The starting design is a 71-residue minibinder that sits against a C-type lectin domain of mouse macrophage mannose receptor 1, using mainly its N-terminal loop and first two helices. All structures and binding changes described here are computational predictions, not measurements.

Target: FYGHCYYFESSFTRSWGQASLECLRMGASLVSIETAAESSFLSYRVEPLKSKTNFWIGMFRNVEGKWLWLNDNPVSFVNWKTGDPSGERNDCVVLASSSGLWNNIHCSSYKGFICK

Starting design: SINLDYLIDGFVMEQVRGGISVAKAMKEIKKELNLSKEEYIKRLEKLLKRTGLKLSPEELKKVYKVAEEEN

A model of the two together, with the target as the first chain:
Amino acid sequence: FYGHCYYFESSFTRSWGQASLECLRMGASLVSIETAAESSFLSYRVEPLKSKTNFWIGMFRNVEGKWLWLNDNPVSFVNWKTGDPSGERNDCVVLASSSGLWNNIHCSSYKGFICK
Amino acid sequence: SINLDYLIDGFVMEQVRGGISVAKAMKEIKKELNLSKEEYIKRLEKLLKRTGLKLSPEELKKVYKVAEEEN
Repeated sequence: FYGHCYYFESSFTRSWGQASLECLRMGASLVSIETAAESSFLSYRVEPLKSKTNFWIGMFRNVEGKWLWLNDNPVSFVNWKTGDPSGERNDCVVLASSSGLWNNIHCSSYKGFICK
Repeated sequence: SINLDYLIDGFVMEQVRGGISVAKAMKEIKKELNLSKEEYIKRLEKLLKRTGLKLSPEELKKVYKVAEEEN
């Protein structure tokens, strides 16, 4: 998608931190979703996988309570599920494979992941 | 490109909230990133400053001793 290669892991699940390291080993990072067009592309790609898992993305909440991308790109596009972000300890973000929307959950949960 | 400081912060805070010691989490980081002793110490000190984590003297000894370990 516009010169980017994506890796979708739906067969193995990892915690957010483990998924981050898996992406790093491939020379990538957990995906940043920076435009509505990128969001639509990823939603299209994950929809057939909705029966398997939701997917970690590269957004996390730091100790100051700010949502950041692992690649340090500015946060300008968001696609939160209605009512999210919510919860005090839900500091990591999944792309819901059924909707393409984001929800925050505990970082120790086991999910698939997307590297970019 | 990845921001290694953000990765380290996110990984360590995830591990600590899951009951893993800072020393054990940073040992994994040192191994995964193949950090030298000097680079490990620099990133550890930045982590502690950025996160505000308060470690006991015993915990500090453990996390600094990791710097001496081979990857």

In the binder's loop, I2 rests against target L24 and S29, while N3 hydrogen-bonds to target L70 and D72. Along helix 1, Y6 covers a largely hydrophobic patch, F11 meets target G17 and L21, M13 touches target V63, and E14 and R17 make polar contacts. Helix 2 lays E32 and L33 against the target helix carrying L21, L24 and R25. This design is the first parent, the running best against which a mutant is compared.

The first mutant, I2→G + Y6→N, changes the isoleucine beside target L24 and S29 and the tyrosine that covers target F60, L68 and L70 and hydrogen-bonds to D72. Predicted affinity is lower. The binder cannot be placed reliably; lost hydrophobic surface is a plausible cause, though the mutations cannot be judged separately.

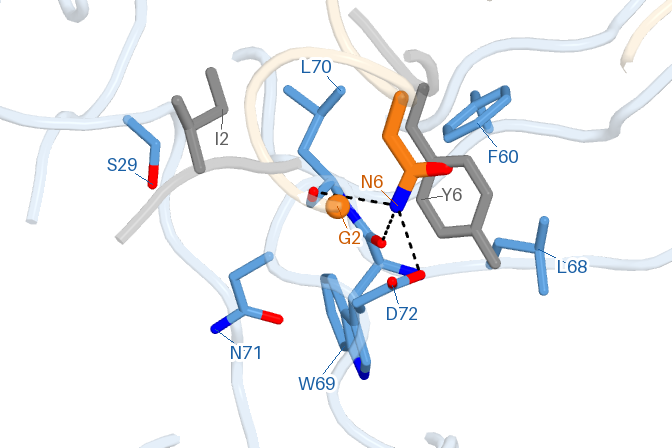
I2→G + Y6→N near target S29, F60, L68, L70 and D72, with old side chains gray, new ones orange and target residues blue. Each close-up shows one of several predicted models, with close polar atoms joined by dashes; a bond that most other predictions lack is treated as absent in the text.

N3→I replaces the loop asparagine that pairs backbone to backbone with target L70 and hydrogen-bonds to D72. The mutant is predicted to bind much more weakly, and its position is uncertain. Isoleucine has no polar side-chain group, and its branching may disturb the backbone pairing.

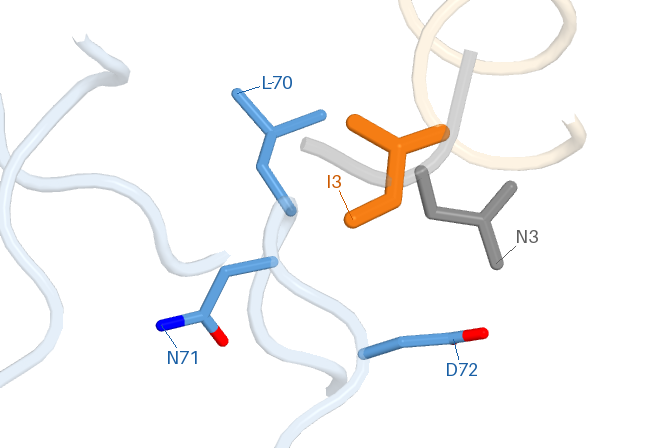
N3→I beside target L70, N71 and D72.

In helix 1, F11→V shrinks the side chain lying against target G17 and L21. Predicted affinity is essentially unchanged, and the parent stays. Valine still reaches G17 but not L21, and binder E14 loses its hydrogen bond to the target W16 backbone, suggesting that neither lost contact is essential.

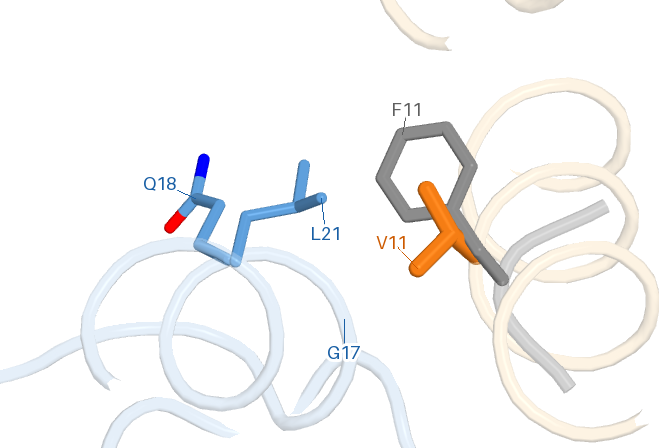
F11→V with target G17, Q18 and L21.

I2→P alters the loop residue touching target L24 and S29. Predicted affinity is higher, and this mutant becomes the parent. Proline keeps those contacts and adds target L70, although binder N3 sits less snugly against target D72. The ring probably supplies nonpolar surface while stiffening the loop.

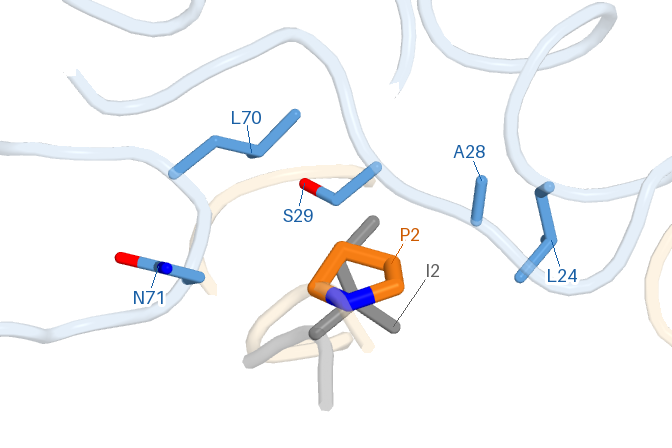
I2→P among target L24, S29 and L70.

On helix 2, E28→A trims a glutamate that only grazes target L21. Predicted affinity is far lower, and no dependable binding arrangement emerges. So slight a contact does not explain the loss.

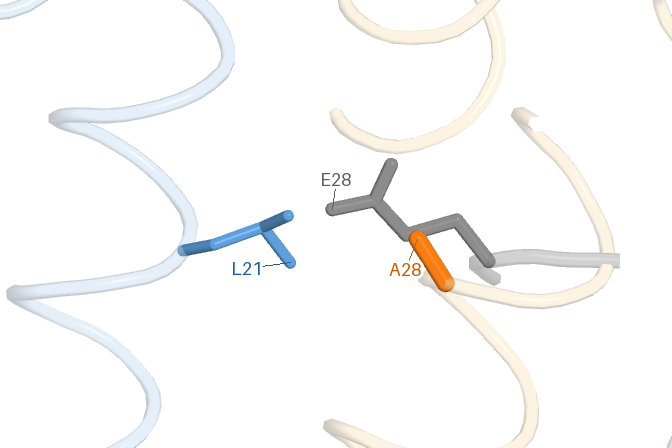
E28→A next to target L21.

N3→Y puts an aromatic ring where asparagine hydrogen-bonds to target D72 and the L70 backbone. This mutant is predicted to bind far more weakly, with its contacts unresolved. Together with the isoleucine result, that suggests a need for a small polar side chain.

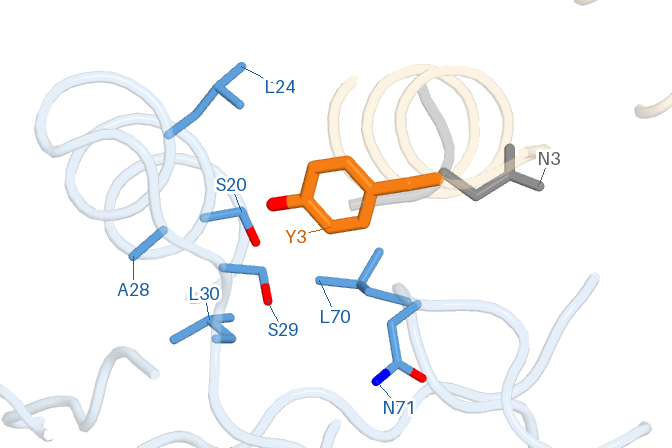
N3→Y near target L24, S29, L70 and N71.

S1→R + L33→G changes two residues with only glancing contacts in the parent: S1 with target S29 and N71, and L33 of helix 2 with target L24. Predicted affinity is lower. Those light contacts persist, but binder T51 leaves target V63. Glycine may loosen helix 2, though the arginine could also contribute.

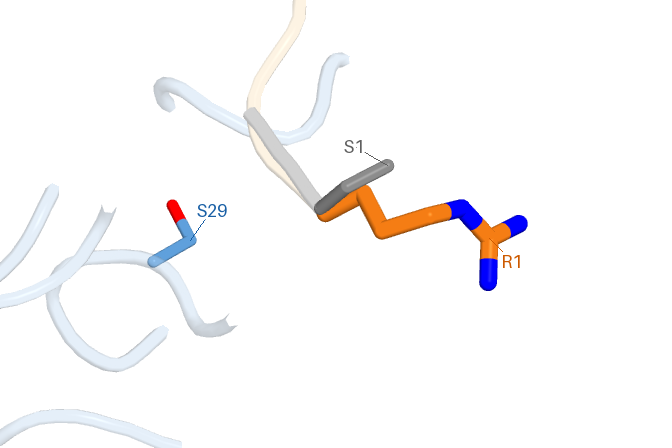
S1→R beside target S29.

At the start of helix 1, L4→D swaps a leucine resting on target L24 for an acid. The mutant is predicted to bind much more weakly. It has no reliable placement, plausibly because a carboxylate is costly to bury against leucine.

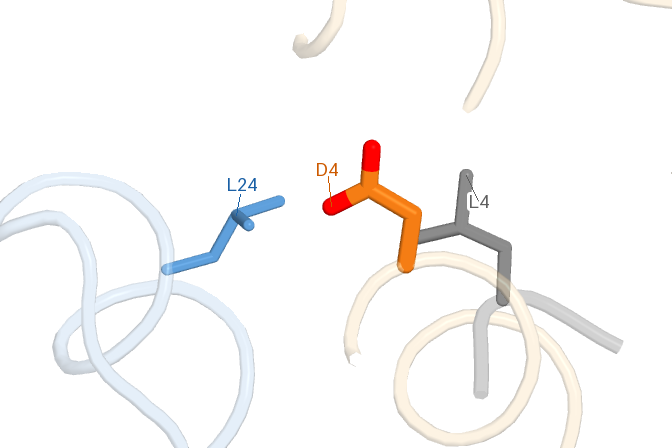
L4→D with target L24.

Y6→M replaces the ring that spans target F60, L68 and L70 and hydrogen-bonds to D72. Predicted affinity is much lower, and the interface cannot be modelled with confidence. Methionine is hydrophobic, but probably substitutes poorly for tyrosine's flat face and hydroxyl.

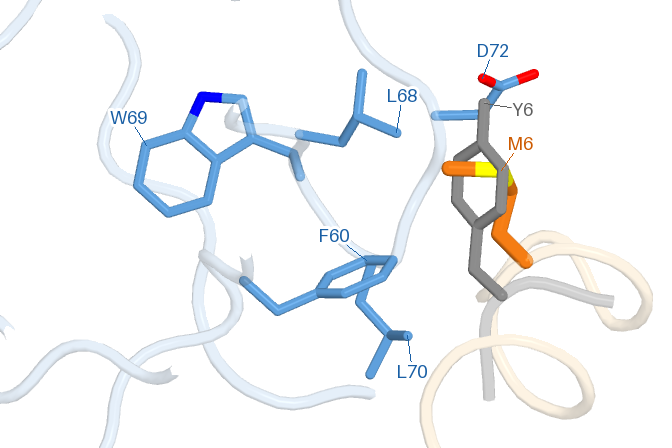
Y6→M among target F60, L68, L70 and D72.

Further along helix 1, R17→K keeps the positive charge of a residue salt-bridged to target D91. The mutant is predicted to bind far more weakly, and where it sits is unclear. Lysine's shorter reach may matter in this parent, but the contacts do not establish a cause.

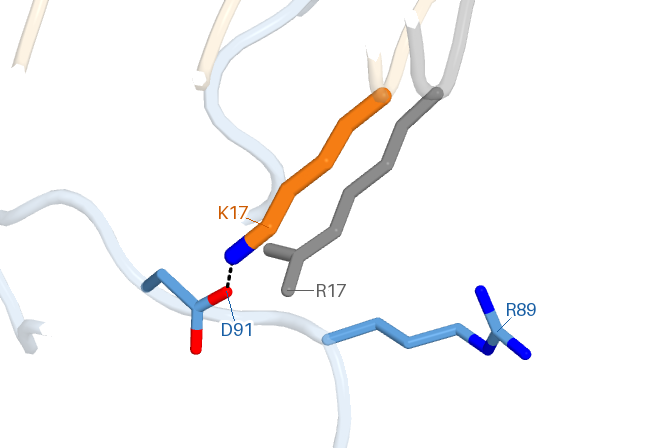
R17→K near target R89 and D91.

D9→E lengthens a helix 1 acid that has no consistent contact with the target. The mutant is predicted to bind more tightly and is carried forward. E9 touches target V63 and hydrogen-bonds to its backbone, and binder M13 regains contact with the same valine. The extra methylene seems to bring the carboxylate within reach.

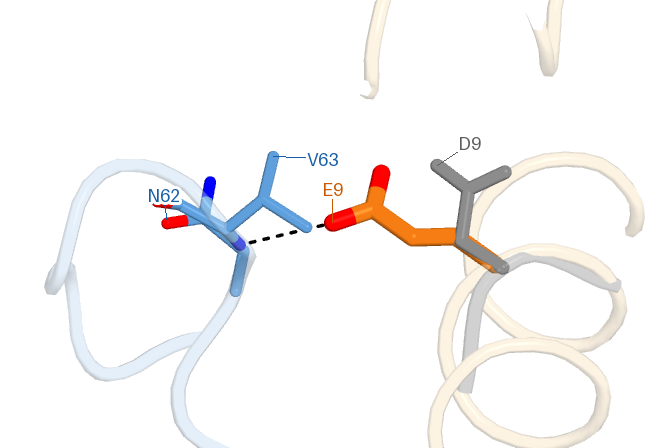
D9→E beside target N62 and V63.

R17→K + G18→E changes the arginine that pairs with target D91 close to the like-charged target R89, along with a neighbouring glycine that has no steady partner. Predicted affinity is higher, so both mutations enter the parent. K17 keeps the salt bridge without the close approach to R89, while E18 rests against target S108 and hydrogen-bonds to it. Given lysine's earlier result, its effect seems to depend on context, perhaps on E18 or E9, but G18→E is not tested alone.

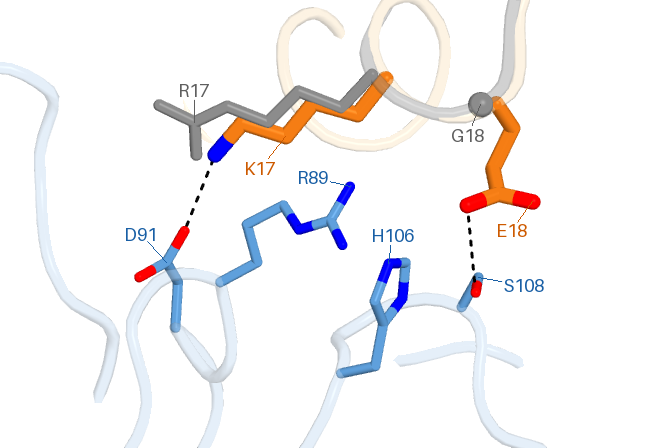
R17→K + G18→E with target R89, D91, H106 and S108.

E14→H replaces the helix 1 glutamate that hydrogen-bonds to target S15 and the G17 backbone and lies against C107. Predicted affinity is far lower. Histidine retains only the C107 contact, and binder R50 loses its salt bridge to target E64. A carboxylate likely suits this spot because the start of a target helix exposes backbone NH groups.

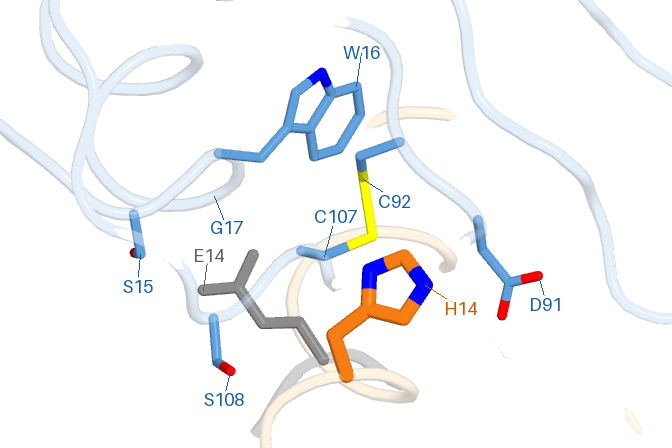
E14→H near target S15, W16, G17 and C107.

Y6→I + E32→Y alters the tyrosine on target F60, L68, L70 and D72, and the helix 2 glutamate that touches target L21 and pairs with R25. The mutant is predicted to bind much more weakly. I6 loses L68 and the D72 hydrogen bond, while Y32 touches L21 and R25 without a salt bridge. Binder N3 and L7 gain contact with target D72 and L24, respectively, but E9 leaves target V63 and E18 loses its hydrogen bond to target S108. The polar losses probably outweigh the gains, though neither mutation can be singled out.

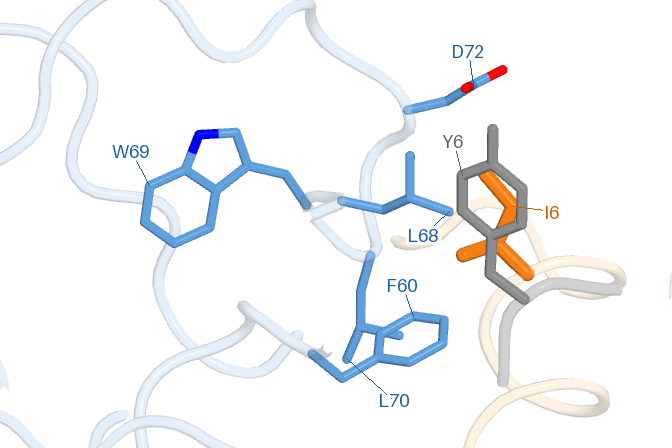
Y6→I among target F60, L68, L70 and D72.

On helix 3, R50→A removes the arginine paired with target E64. Predicted affinity is much lower. No trustworthy placement results, consistent with this salt bridge helping to hold helix 3 against the target.

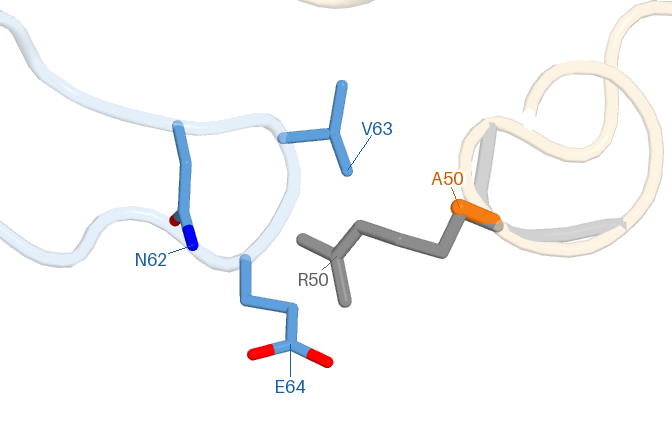
R50→A, overlaid on the parent's pose, near target N62, V63 and E64.

K17→M exchanges the partner of target D91 for an uncharged chain of similar size. This mutant is predicted to bind more weakly. Methionine leans on target R89 instead, which apparently does not repay the lost salt bridge.

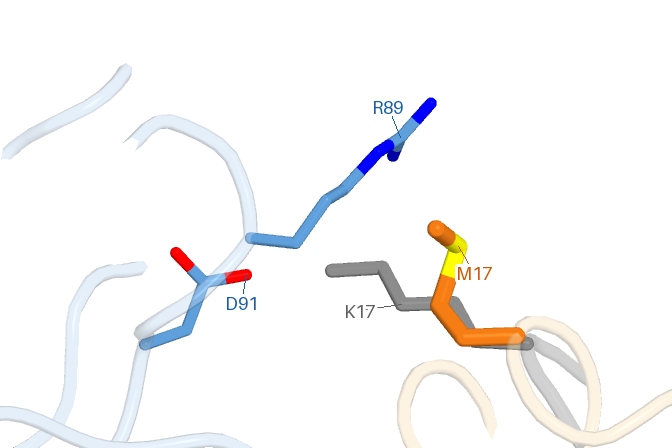
K17→M with target R89 and D91.

F11→H + E14→R changes the ring against target G17 and L21 and the acid hydrogen-bonded to target S15 and G17. Predicted affinity is far lower, and the new contacts are uncertain. Arginine, like histidine at position 14, probably cannot stand in for the carboxylate, although F11→H may share responsibility.

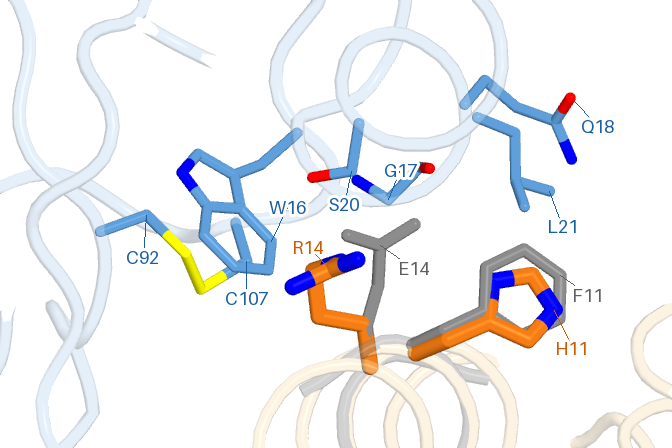
F11→H + E14→R, overlaid on the parent's pose, near target W16, G17, L21 and C107.

E18→H + E32→D replaces the glutamates that engage target S108 and, on helix 2, target L21 and R25. The mutant is predicted to bind far more weakly and has no well-defined position. Histidine may lose the hydrogen bond and aspartate may fall short of R25, but their effects are not separated.

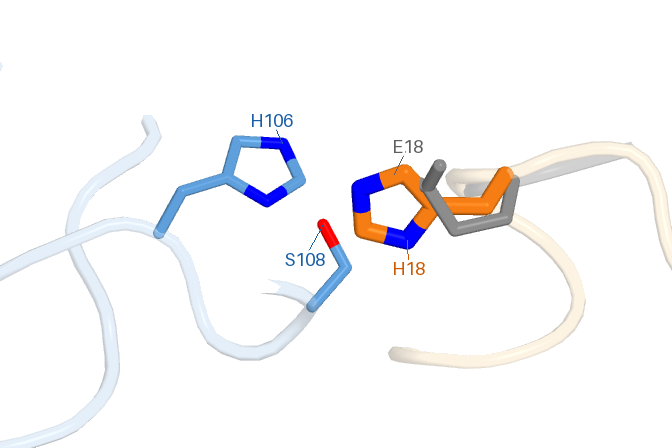
E18→H, overlaid on the parent's pose, beside target H106 and S108.

Y6→M, now in the parent carrying E9, K17 and E18, again replaces the tyrosine on target F60, L68, L70 and D72. Predicted affinity is lower. Methionine touches the same residues but makes no hydrogen bond to D72, which points to a role for the hydroxyl. The penalty is milder than before, perhaps because added contacts elsewhere hold the binder in place.

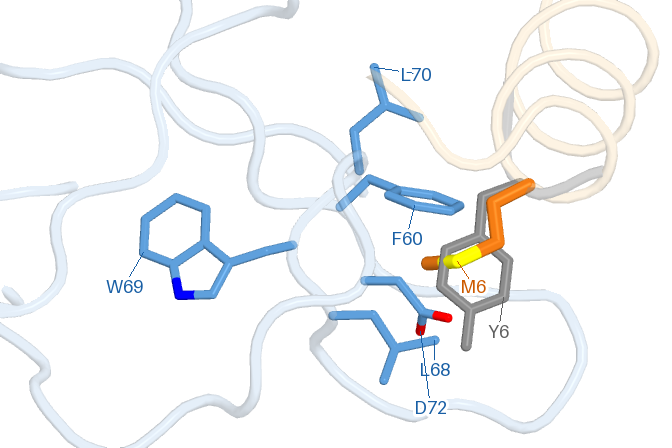
Y6→M with target F60, L68, W69, L70 and D72.

The best design of the series carries I2→P + D9→E + R17→K + G18→E. Its interface is modelled with confidence, and its predicted affinity is much higher than that of the start.

Final design: SPNLDYLIEGFVMEQVKEGISVAKAMKEIKKELNLSKEEYIKRLEKLLKRTGLKLSPEELKKVYKVAEEEN

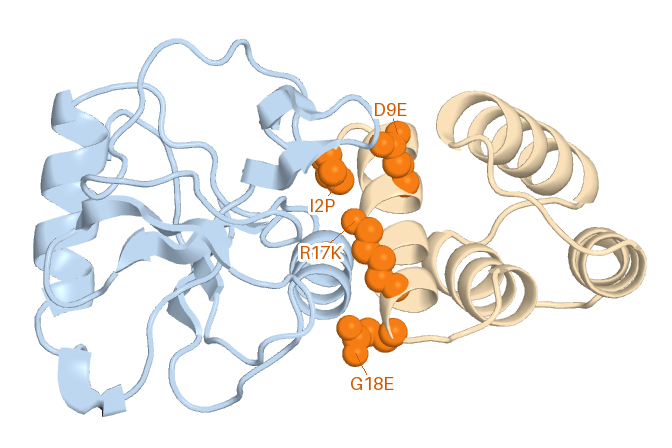
The final complex, with the target pale blue, the binder pale orange and side chains that differ from the start as orange spheres.

Against this target, the predictions favor a binder that covers the hydrophobic surface with its loop and the start of helix 1. That means proline at position 2 against target L24, S29 and L70, a small polar asparagine at 3 for target D72 and the L70 backbone, and a nonpolar residue at 4. Tyrosine is preferred at 6, where it both covers target F60, L68 and L70 and hydrogen-bonds to D72. Position 11 is more forgiving, accepting valine as well as phenylalanine.

Beyond that patch, the predictions favor long, charged side chains: glutamate at 9 for the target V63 backbone, at 14 for target S15 and G17, and at 32 for target R25, though position 32 is only tested alongside other mutations. They also favor lysine at 17 together with glutamate at 18, facing target D91 and S108, and arginine at 50 for target E64. Binder E28, which hydrogen-bonds to target Q18 in the final model, is worth keeping. They disfavor bulky or branched residues at 3, an acid at 4, loss of the tyrosine at 6, histidine in place of the acid at 14, and uncharged replacements for the salt-bridging residues at 17 and 50.